The target was Ribonuclease H: MTQRKKTARKAASPKPAKDTESTLDVVQLFTDGACSGNPGPGGWAFILKHPPSGTVREHSGGEANTTNNRMELMAVIQGLTSIKKRCVVELYADSQYVLKGLEEWMDNWKTHNWRRGKRGPKVKNIELWQQLDELRTQHELRFNWVRGHAGHPENERCDELAVQASEQYK

The starting minibinder was: MSHALRRRRSEVSELLDVLSLSESPEERADVRRRIGLLLFEIAGLMPSWEEAREFAMRSHGLSAEEAERYMQEGERLARQ

A model of the two together, with the target as the first chain:
Amino acid sequence: MTQRKKTARKAASPKPAKDTESTLDVVQLFTDGACSGNPGPGGWAFILKHPPSGTVREHSGGEANTTNNRMELMAVIQGLTSIKKRCVVELYADSQYVLKGLEEWMDNWKTHNWRRGKRGPKVKNIELWQQLDELRTQHELRFNWVRGHAGHPENERCDELAVQASEQYK
Amino acid sequence: MSHALRRRRSEVSELLDVLSLSESPEERADVRRRIGLLLFEIAGLMPSWEEAREFAMRSHGLSAEEAERYMQEGERLARQ
């Protein structure tokens, strides 16, 4: 068997750009979060792949009193933190909350001192969003939305790991 | 809780936060429809409509009226 057949979702880049001159290493980051309540025990997981070397790393963790959206954010934070050199990171996530935050909402929140509008309340999960803001400058992010439960192996494995991690906190 | 139920509950939680942050009327309407469909699918995984409504209230902080409205809209959309 000498051929791999993989179907990867094409992703919208965070910004359209001419990246033809990028020489950065490319890694694939798959993430998912799970939570048994709102709030309740939760878990996060990521899988990091480096296709040229075939290296695969899996990591997970959890919290006793959290939410699903916090775990989705934490998975991306932990995944990006684990990458020690500047890379092109192809991020695969099924969370619209995370992707819309990174692509649409965060720049506006920063303009308004992390509030929803000039006199609105502070954004939820602000400390996690602030960590993501810092981390997104350390890499070149490319976003790939994946439909959950659509047979994407890495997304399903991340879900399994996140659920298993959350069970340690029940 | 089954894997199918847990995943749908998580999607509802994500979409409720998306809804709270969305300002476009068109986007908000689309997100509401998706929440409704998911809550109706959850109702199909529960022993009764009332238990599904209570699950939605407990899991997502919805009022009884909000949960019922979402579930009914989801049912209507699923029948199209």

Nothing was measured in an assay; all structures and effects on binding are computed predictions.

## Step 1: Binder positions 1 and 34

With leucine in place of Met1 and serine in place of Arg34, the variant seemed, in the prediction, to bind less strongly than the starting design. Met1, at the binder's tip, had made no lasting contact, whereas Arg34 on helix 2 had hydrogen-bonded to target Gln96. The variant could not be placed reliably on the target. Serine may be too short to reach Gln96, though the swaps were not separated. The starting design remained the current lead.

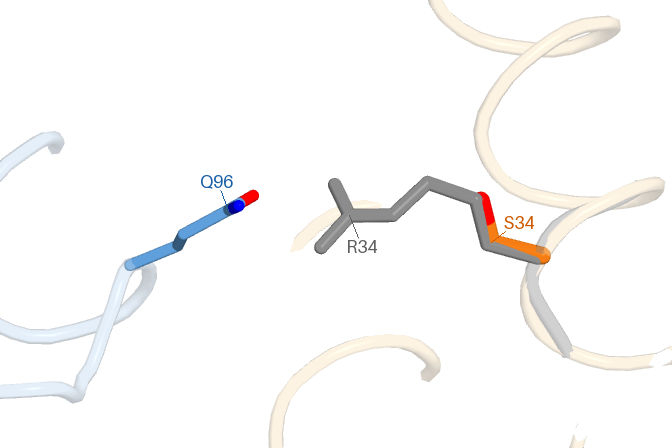
Serine (new side chain, orange) in place of Arg34 (old, gray) near target Gln96 (blue), with the variant laid onto the earlier design's pose. Only one of the repeated predictions is pictured each time, with dashes for its possible hydrogen bonds; only those that persist from model to model count as bonds in the text.

## Step 2: Binder positions 6 and 21

As long as it carried tyrosine in place of Arg6 and glutamate in place of Leu21, the binder was expected to underperform the current lead. On helix 1, Arg6 had only grazed target Cys35 and Val163, but Leu21 had nestled against target Tyr97, Trp105, Trp109 and Arg116. No dependable bound structure emerged, plausibly because burying a carboxylate among aromatic rings is costly. Neither swap was kept.

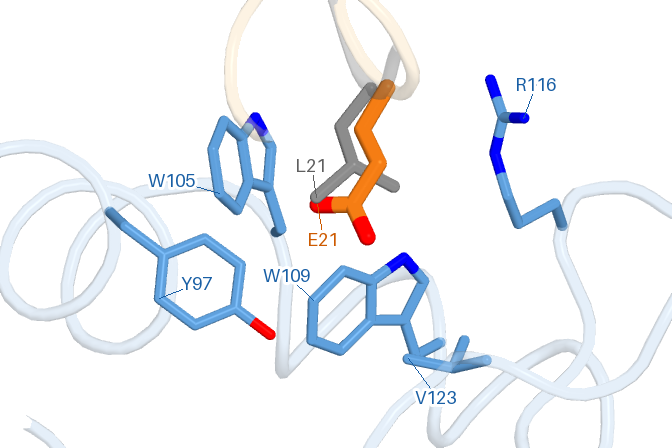
Glutamate in place of Leu21, overlaid on the earlier pose beside target Tyr97, Trp105, Trp109 and Arg116.

## Step 3: Binder positions 1 and 20

The computed effect on binding of leucine in place of Met1 and tryptophan in place of Ser20 was neutral. Position 1 still made no steady contact. Trp20 kept the backbone hydrogen bond to target Arg116 and leaned on target Pro121 and Val123, and binder Leu21 also reached Val123. However, binder Arg7 lost its salt bridge to target Asp94. The extra packing brought no net gain, and the current lead stood.

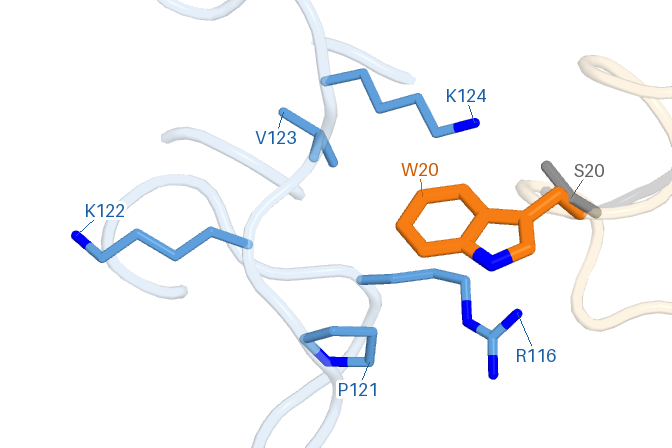
Tryptophan in place of Ser20, with target Arg116, Pro121 and Val123.

## Step 4: Binder position 14

Introduced into this binder, arginine in place of Glu14 was a setback for predicted binding. Glu14, midway along helix 1, had rested against target Ser95, close to the like charge of target Glu72. Reversing the charge might have relieved that repulsion, yet it left the binding mode uncertain. Arginine may simply be too long for this site. The swap was dropped.

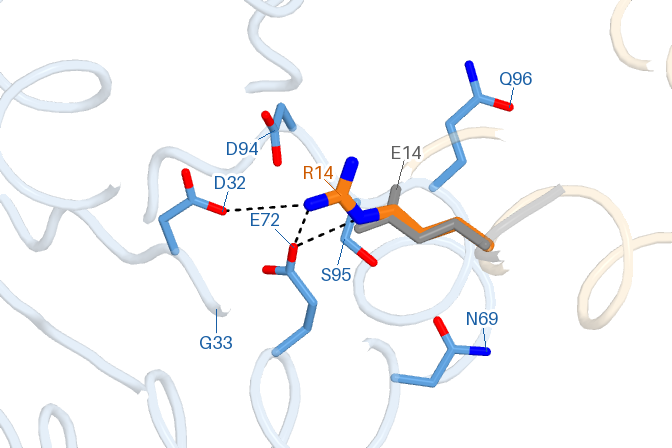
Arginine in place of Glu14, with target Asn69, Glu72, Asp94 and Ser95.

## Step 5: Binder positions 10 and 13

The variant with arginine in place of Ser10 and phenylalanine in place of Ser13 appeared, as modelled, to bind more weakly than the current lead. Ser10 had sat against target Asn68, while Ser13 had brushed target Asn38 and Asn69. No convincing complex was obtained. Two bulky side chains may have crowded this face of helix 1, though either alone could have been responsible. Both serines stayed.

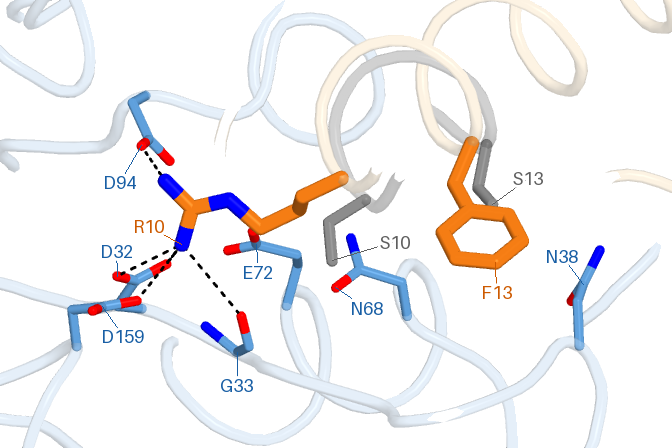
Arginine in place of Ser10 and phenylalanine in place of Ser13, with target Asn38, Asn68 and nearby acidic residues.

## Step 6: Binder positions 10 and 34

Provided it included asparagine in place of Ser10 and glutamine in place of Arg34, the binder was predicted to outbind the current lead by a wide margin. Asn10 still touched target Asn68 and added a hydrogen bond to the backbone of target Cys35. Gln34 preserved the hydrogen bond to target Gln96, and binder Glu14 gained packing against target Asn69. The neutral amides apparently suited these polar partners, although their shares of the gain were unresolved. This variant became the current lead.

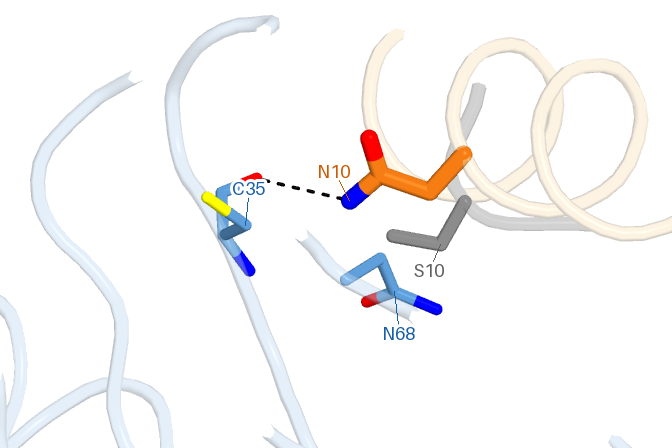
Asparagine in place of Ser10, with target Cys35 and Asn68.

## Step 7: Binder positions 20 and 27

The predicted effect of glutamate in place of Ser20 and serine in place of Glu27 on binding was positive. Where Ser20 had offered a backbone hydrogen bond, Glu20 lay against target Arg116 and formed a salt bridge with it. On helix 2, Ser27 made no stable contact but removed a negative charge near target Glu104. Binder Arg7 also picked up target Asn155 and Glu156, while binder Asp17 lost its salt bridge to target Lys124. Better charge matching at either site could explain the gain. Both swaps were carried forward.

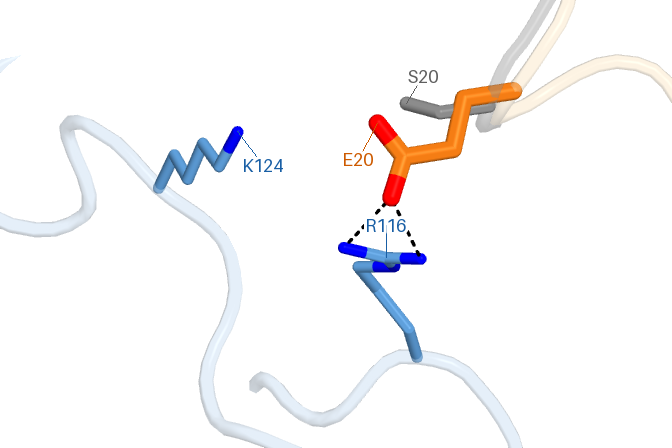
Glutamate in place of Ser20, with target Arg116 and Lys124.

## Step 8: Binder position 9

Placed in the current lead, isoleucine in place of Arg9 was a neutral change for computed binding. Arg9 had hydrogen-bonded to the backbone of target Cys35 and Ser36 and touched Gly37. Isoleucine held none of these contacts, and hydrogen bonds from binder Asn10 to target Asn68 and binder Ser13 to target Asn38 also disappeared. Such bonds may be worth little where water can replace them. Arg9 was retained.

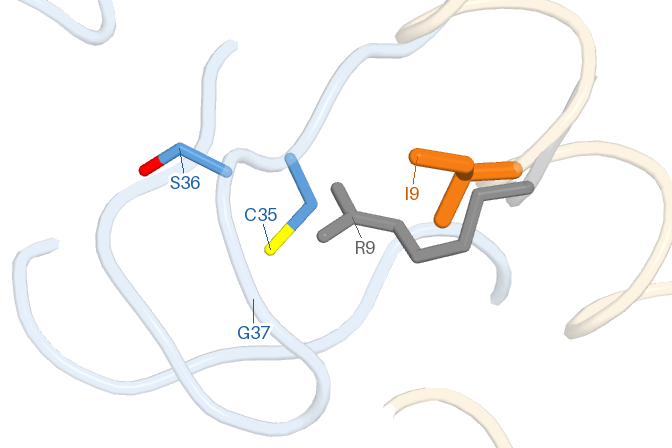
Isoleucine in place of Arg9, with target Cys35, Ser36 and Gly37.

## Step 9: Binder positions 18 and 21

With leucine in place of Val18 and phenylalanine in place of Leu21, the modelled variant seemed to bind far less strongly than the current lead. Val18 had fitted against target Gln96, Tyr97, Lys100 and Trp105, one helical turn from Leu21 on the same aromatic patch. Although both replacements were hydrophobic, no trustworthy placement resulted, suggesting that at least one was too large or poorly shaped. Both were discarded.

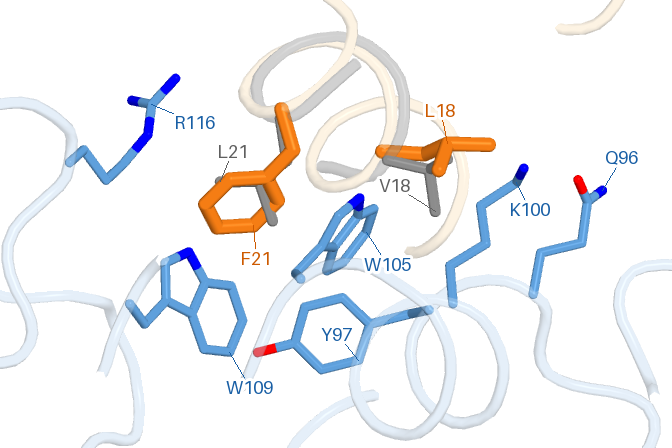
Leucine in place of Val18 and phenylalanine in place of Leu21, with target Tyr97, Lys100, Trp105 and Trp109.

## Step 10: Binder position 18

As long as alanine stood in place of Val18, the binder was expected to fall far behind the current lead. Of valine's target partners, alanine reached only Trp105. Binder Glu14 lost its hydrogen bonds to the backbone of target Gln96 and Tyr97, binder Ser13 lost its bond to target Asn38, and binder Glu11 came near the like charge of target Asp94. Underfilling this spot probably unsettled the seating of helix 1. Valine stayed.

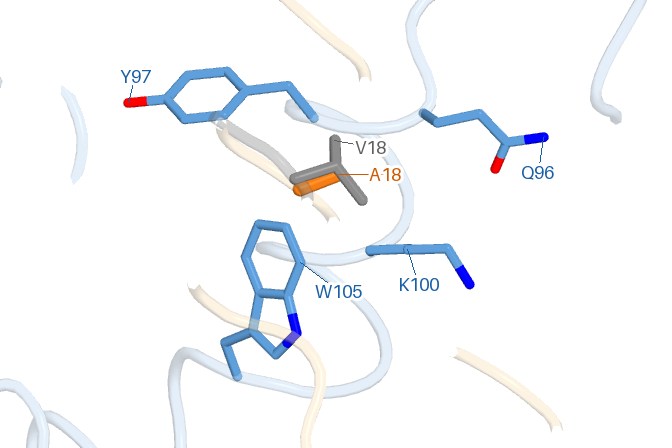
Alanine in place of Val18, with target Gln96, Tyr97, Lys100 and Trp105.

## Step 11: Binder positions 14 and 38

The modelled effect on binding of leucine in place of Glu14 and proline in place of Leu38 was strongly negative. Leu14 still touched target Ser95 and Tyr97 but could not reproduce glutamate's hydrogen bonds to Ser95 and the backbone of Gln96 and Tyr97. Position 38 merely traded a glancing contact with target His149 for one with Arg147, though proline could distort helix 2. New contacts from binder Glu11, Leu37 and Glu41 to Arg147 did not compensate. Either swap might have done the damage, and neither was kept.

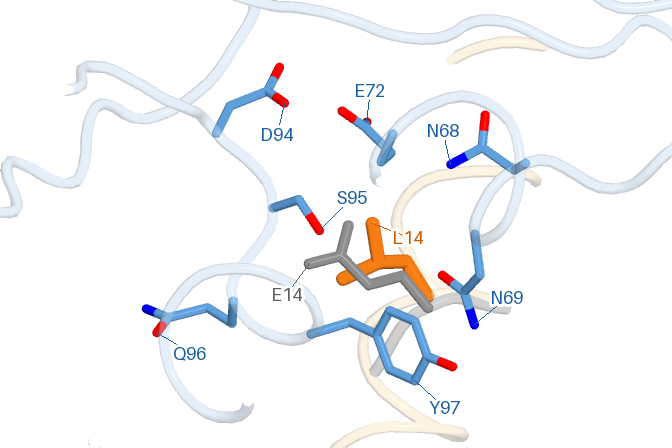
Leucine in place of Glu14, with target Asn69, Glu72, Ser95, Gln96 and Tyr97.

## Step 12: Binder positions 18 and 20

Introduced together, phenylalanine in place of Val18 and tryptophan in place of Glu20 were a major setback for predicted binding. The variant had no well-defined position on the target. Tryptophan had been tolerated in step 3, although here it removed the salt bridge to target Arg116. The likelier main cause was a phenyl ring too big for valine's space beside target Tyr97 and Trp105. The current lead was unchanged.

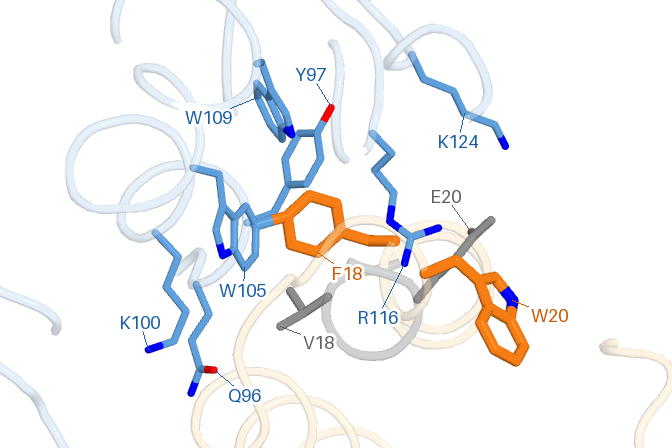
Phenylalanine in place of Val18 and tryptophan in place of Glu20, with target Tyr97, Trp105, Arg116 and Lys124.

## Step 13: Binder position 11

It seemed from the prediction that the variant with lysine in place of Glu11 bound more strongly than the current lead. Glu11 had hydrogen-bonded to target His149. Lys11 instead formed a salt bridge with target Asp94 and a hydrogen bond to its backbone. A positive charge in this acidic region apparently outweighed the loss of binder Arg7's links to target Asn155 and Glu156, and of binder Glu14's hydrogen bond to target Ser95. The swap joined the current lead.

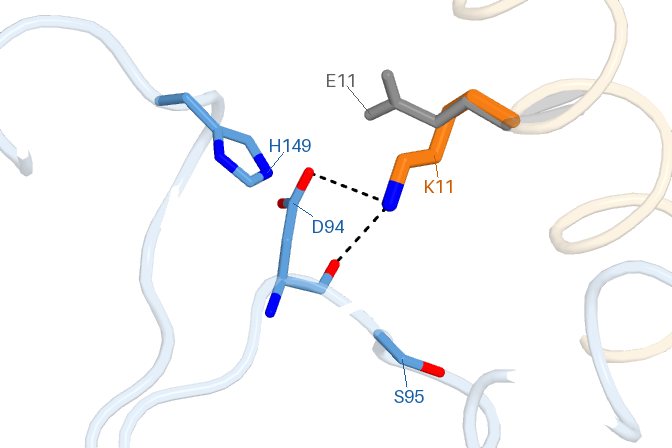
Lysine in place of Glu11, with target Asp94, Ser95 and His149.

## Step 14: Binder positions 14 and 17

So long as it had aspartate in place of Glu14 and arginine in place of Asp17, the binder was predicted to trail the current lead. Asp14 kept the hydrogen bonds to the target backbone and added one to Ser95, but no longer packed against target Asn69 or Tyr97. Arg17 gave up aspartate's hydrogen bond to Asn69 and lay against target Tyr97 and Lys124. Losing hold of Asn69, or setting a positive charge beside lysine, may account for the decline. Both swaps were dropped.

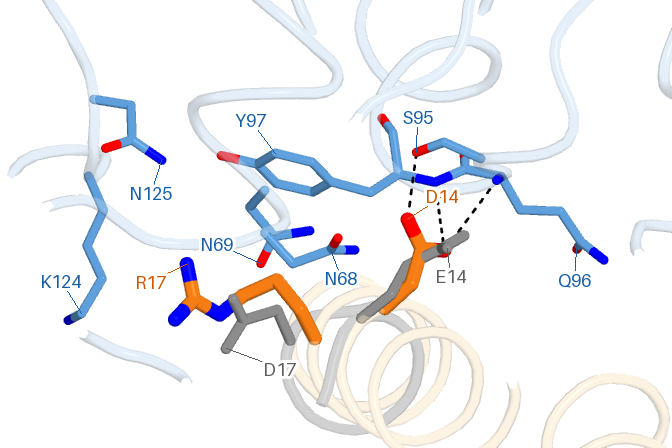
Aspartate in place of Glu14 and arginine in place of Asp17, with target Asn69, Ser95, Tyr97 and Lys124.

## Step 15: Binder positions 9 and 18

The effect of lysine in place of Arg9 and glutamate in place of Val18 on computed binding was sharply negative. No reliable bound arrangement was found. Arg9's bonds to the target backbone had looked dispensable in step 8, so suspicion fell on Glu18, which put a charge where valine had met target Tyr97 and Trp105. Neither swap was adopted.

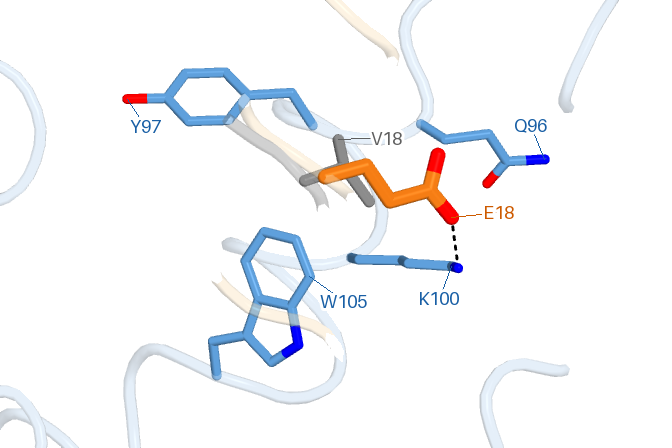
Glutamate in place of Val18, with target Gln96, Tyr97, Lys100 and Trp105.

## Step 16: Binder position 9

Introduced alone, lysine in place of Arg9 was a neutral change for predicted binding. Lysine kept the hydrogen bond to the backbone of target Ser36 but not Cys35, and binder Arg7 lost its salt bridges to target Asp32 and Asp94. The contacts did not explain why these losses cost so little, but the result further implicated Glu18 in step 15. Arg9 stayed.

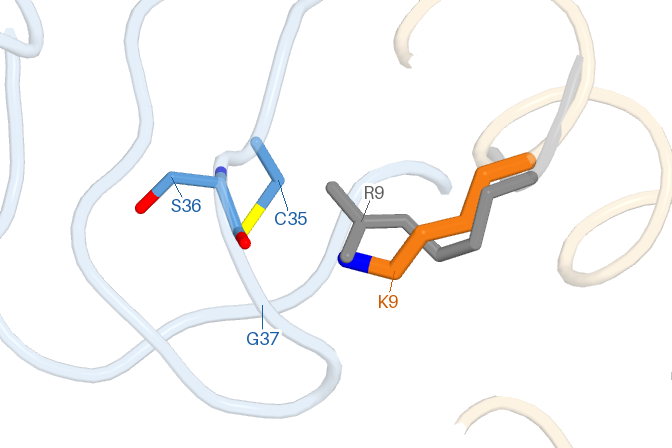
Lysine in place of Arg9, with target Cys35, Ser36 and Gly37.

## The best design and what the predictions favored

The best design was the variant from step 13, carrying Asn10, Lys11, Glu20, Ser27 and Gln34, and it was predicted to bind far better than the start.

Its sequence was: MSHALRRRRNKVSELLDVLELSESPESRADVRRQIGLLLFEIAGLMPSWEEAREFAMRSHGLSAEEAERYMQEGERLARQ

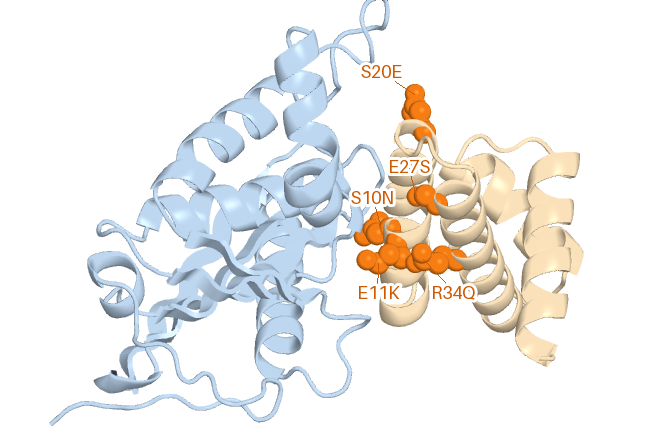
The whole final complex, with the target in pale blue, the binder in pale orange and side chains that differ from the start as orange spheres.

The predictions favored an interface carried by binder helix 1, with closely fitting aliphatic side chains on the target's aromatic patch of Tyr97, Trp105 and Trp109. The evidence was clearest for binder Val18, where every variant with a smaller, larger or charged residue fared far worse, although only alanine was tested alone. Binder Leu21 also appeared to matter, judging from paired swaps.

Around this patch, the predictions preferred matched polar groups: lysine at binder position 11 for target Asp94, glutamate at 14 for the backbone of target Gln96 and Tyr97, aspartate at 17 for target Asn69, and glutamate at 20 for target Arg116. They also favored amides at binder positions 10 and 34 and a neutral residue at 27. Of these polar positions, only 11 and 14 were varied singly. Binder Arg7 faced target Asp32, Asp94 and Asp159 but was never swapped, while position 9 tolerated change.

The predictions argued against charge or extra bulk at binder positions 18 and 21, shrinking Val18, and replacing Glu14. More tentatively, they disfavored bulky residues at 10 and 13, a short side chain at 34, and proline within helix 2.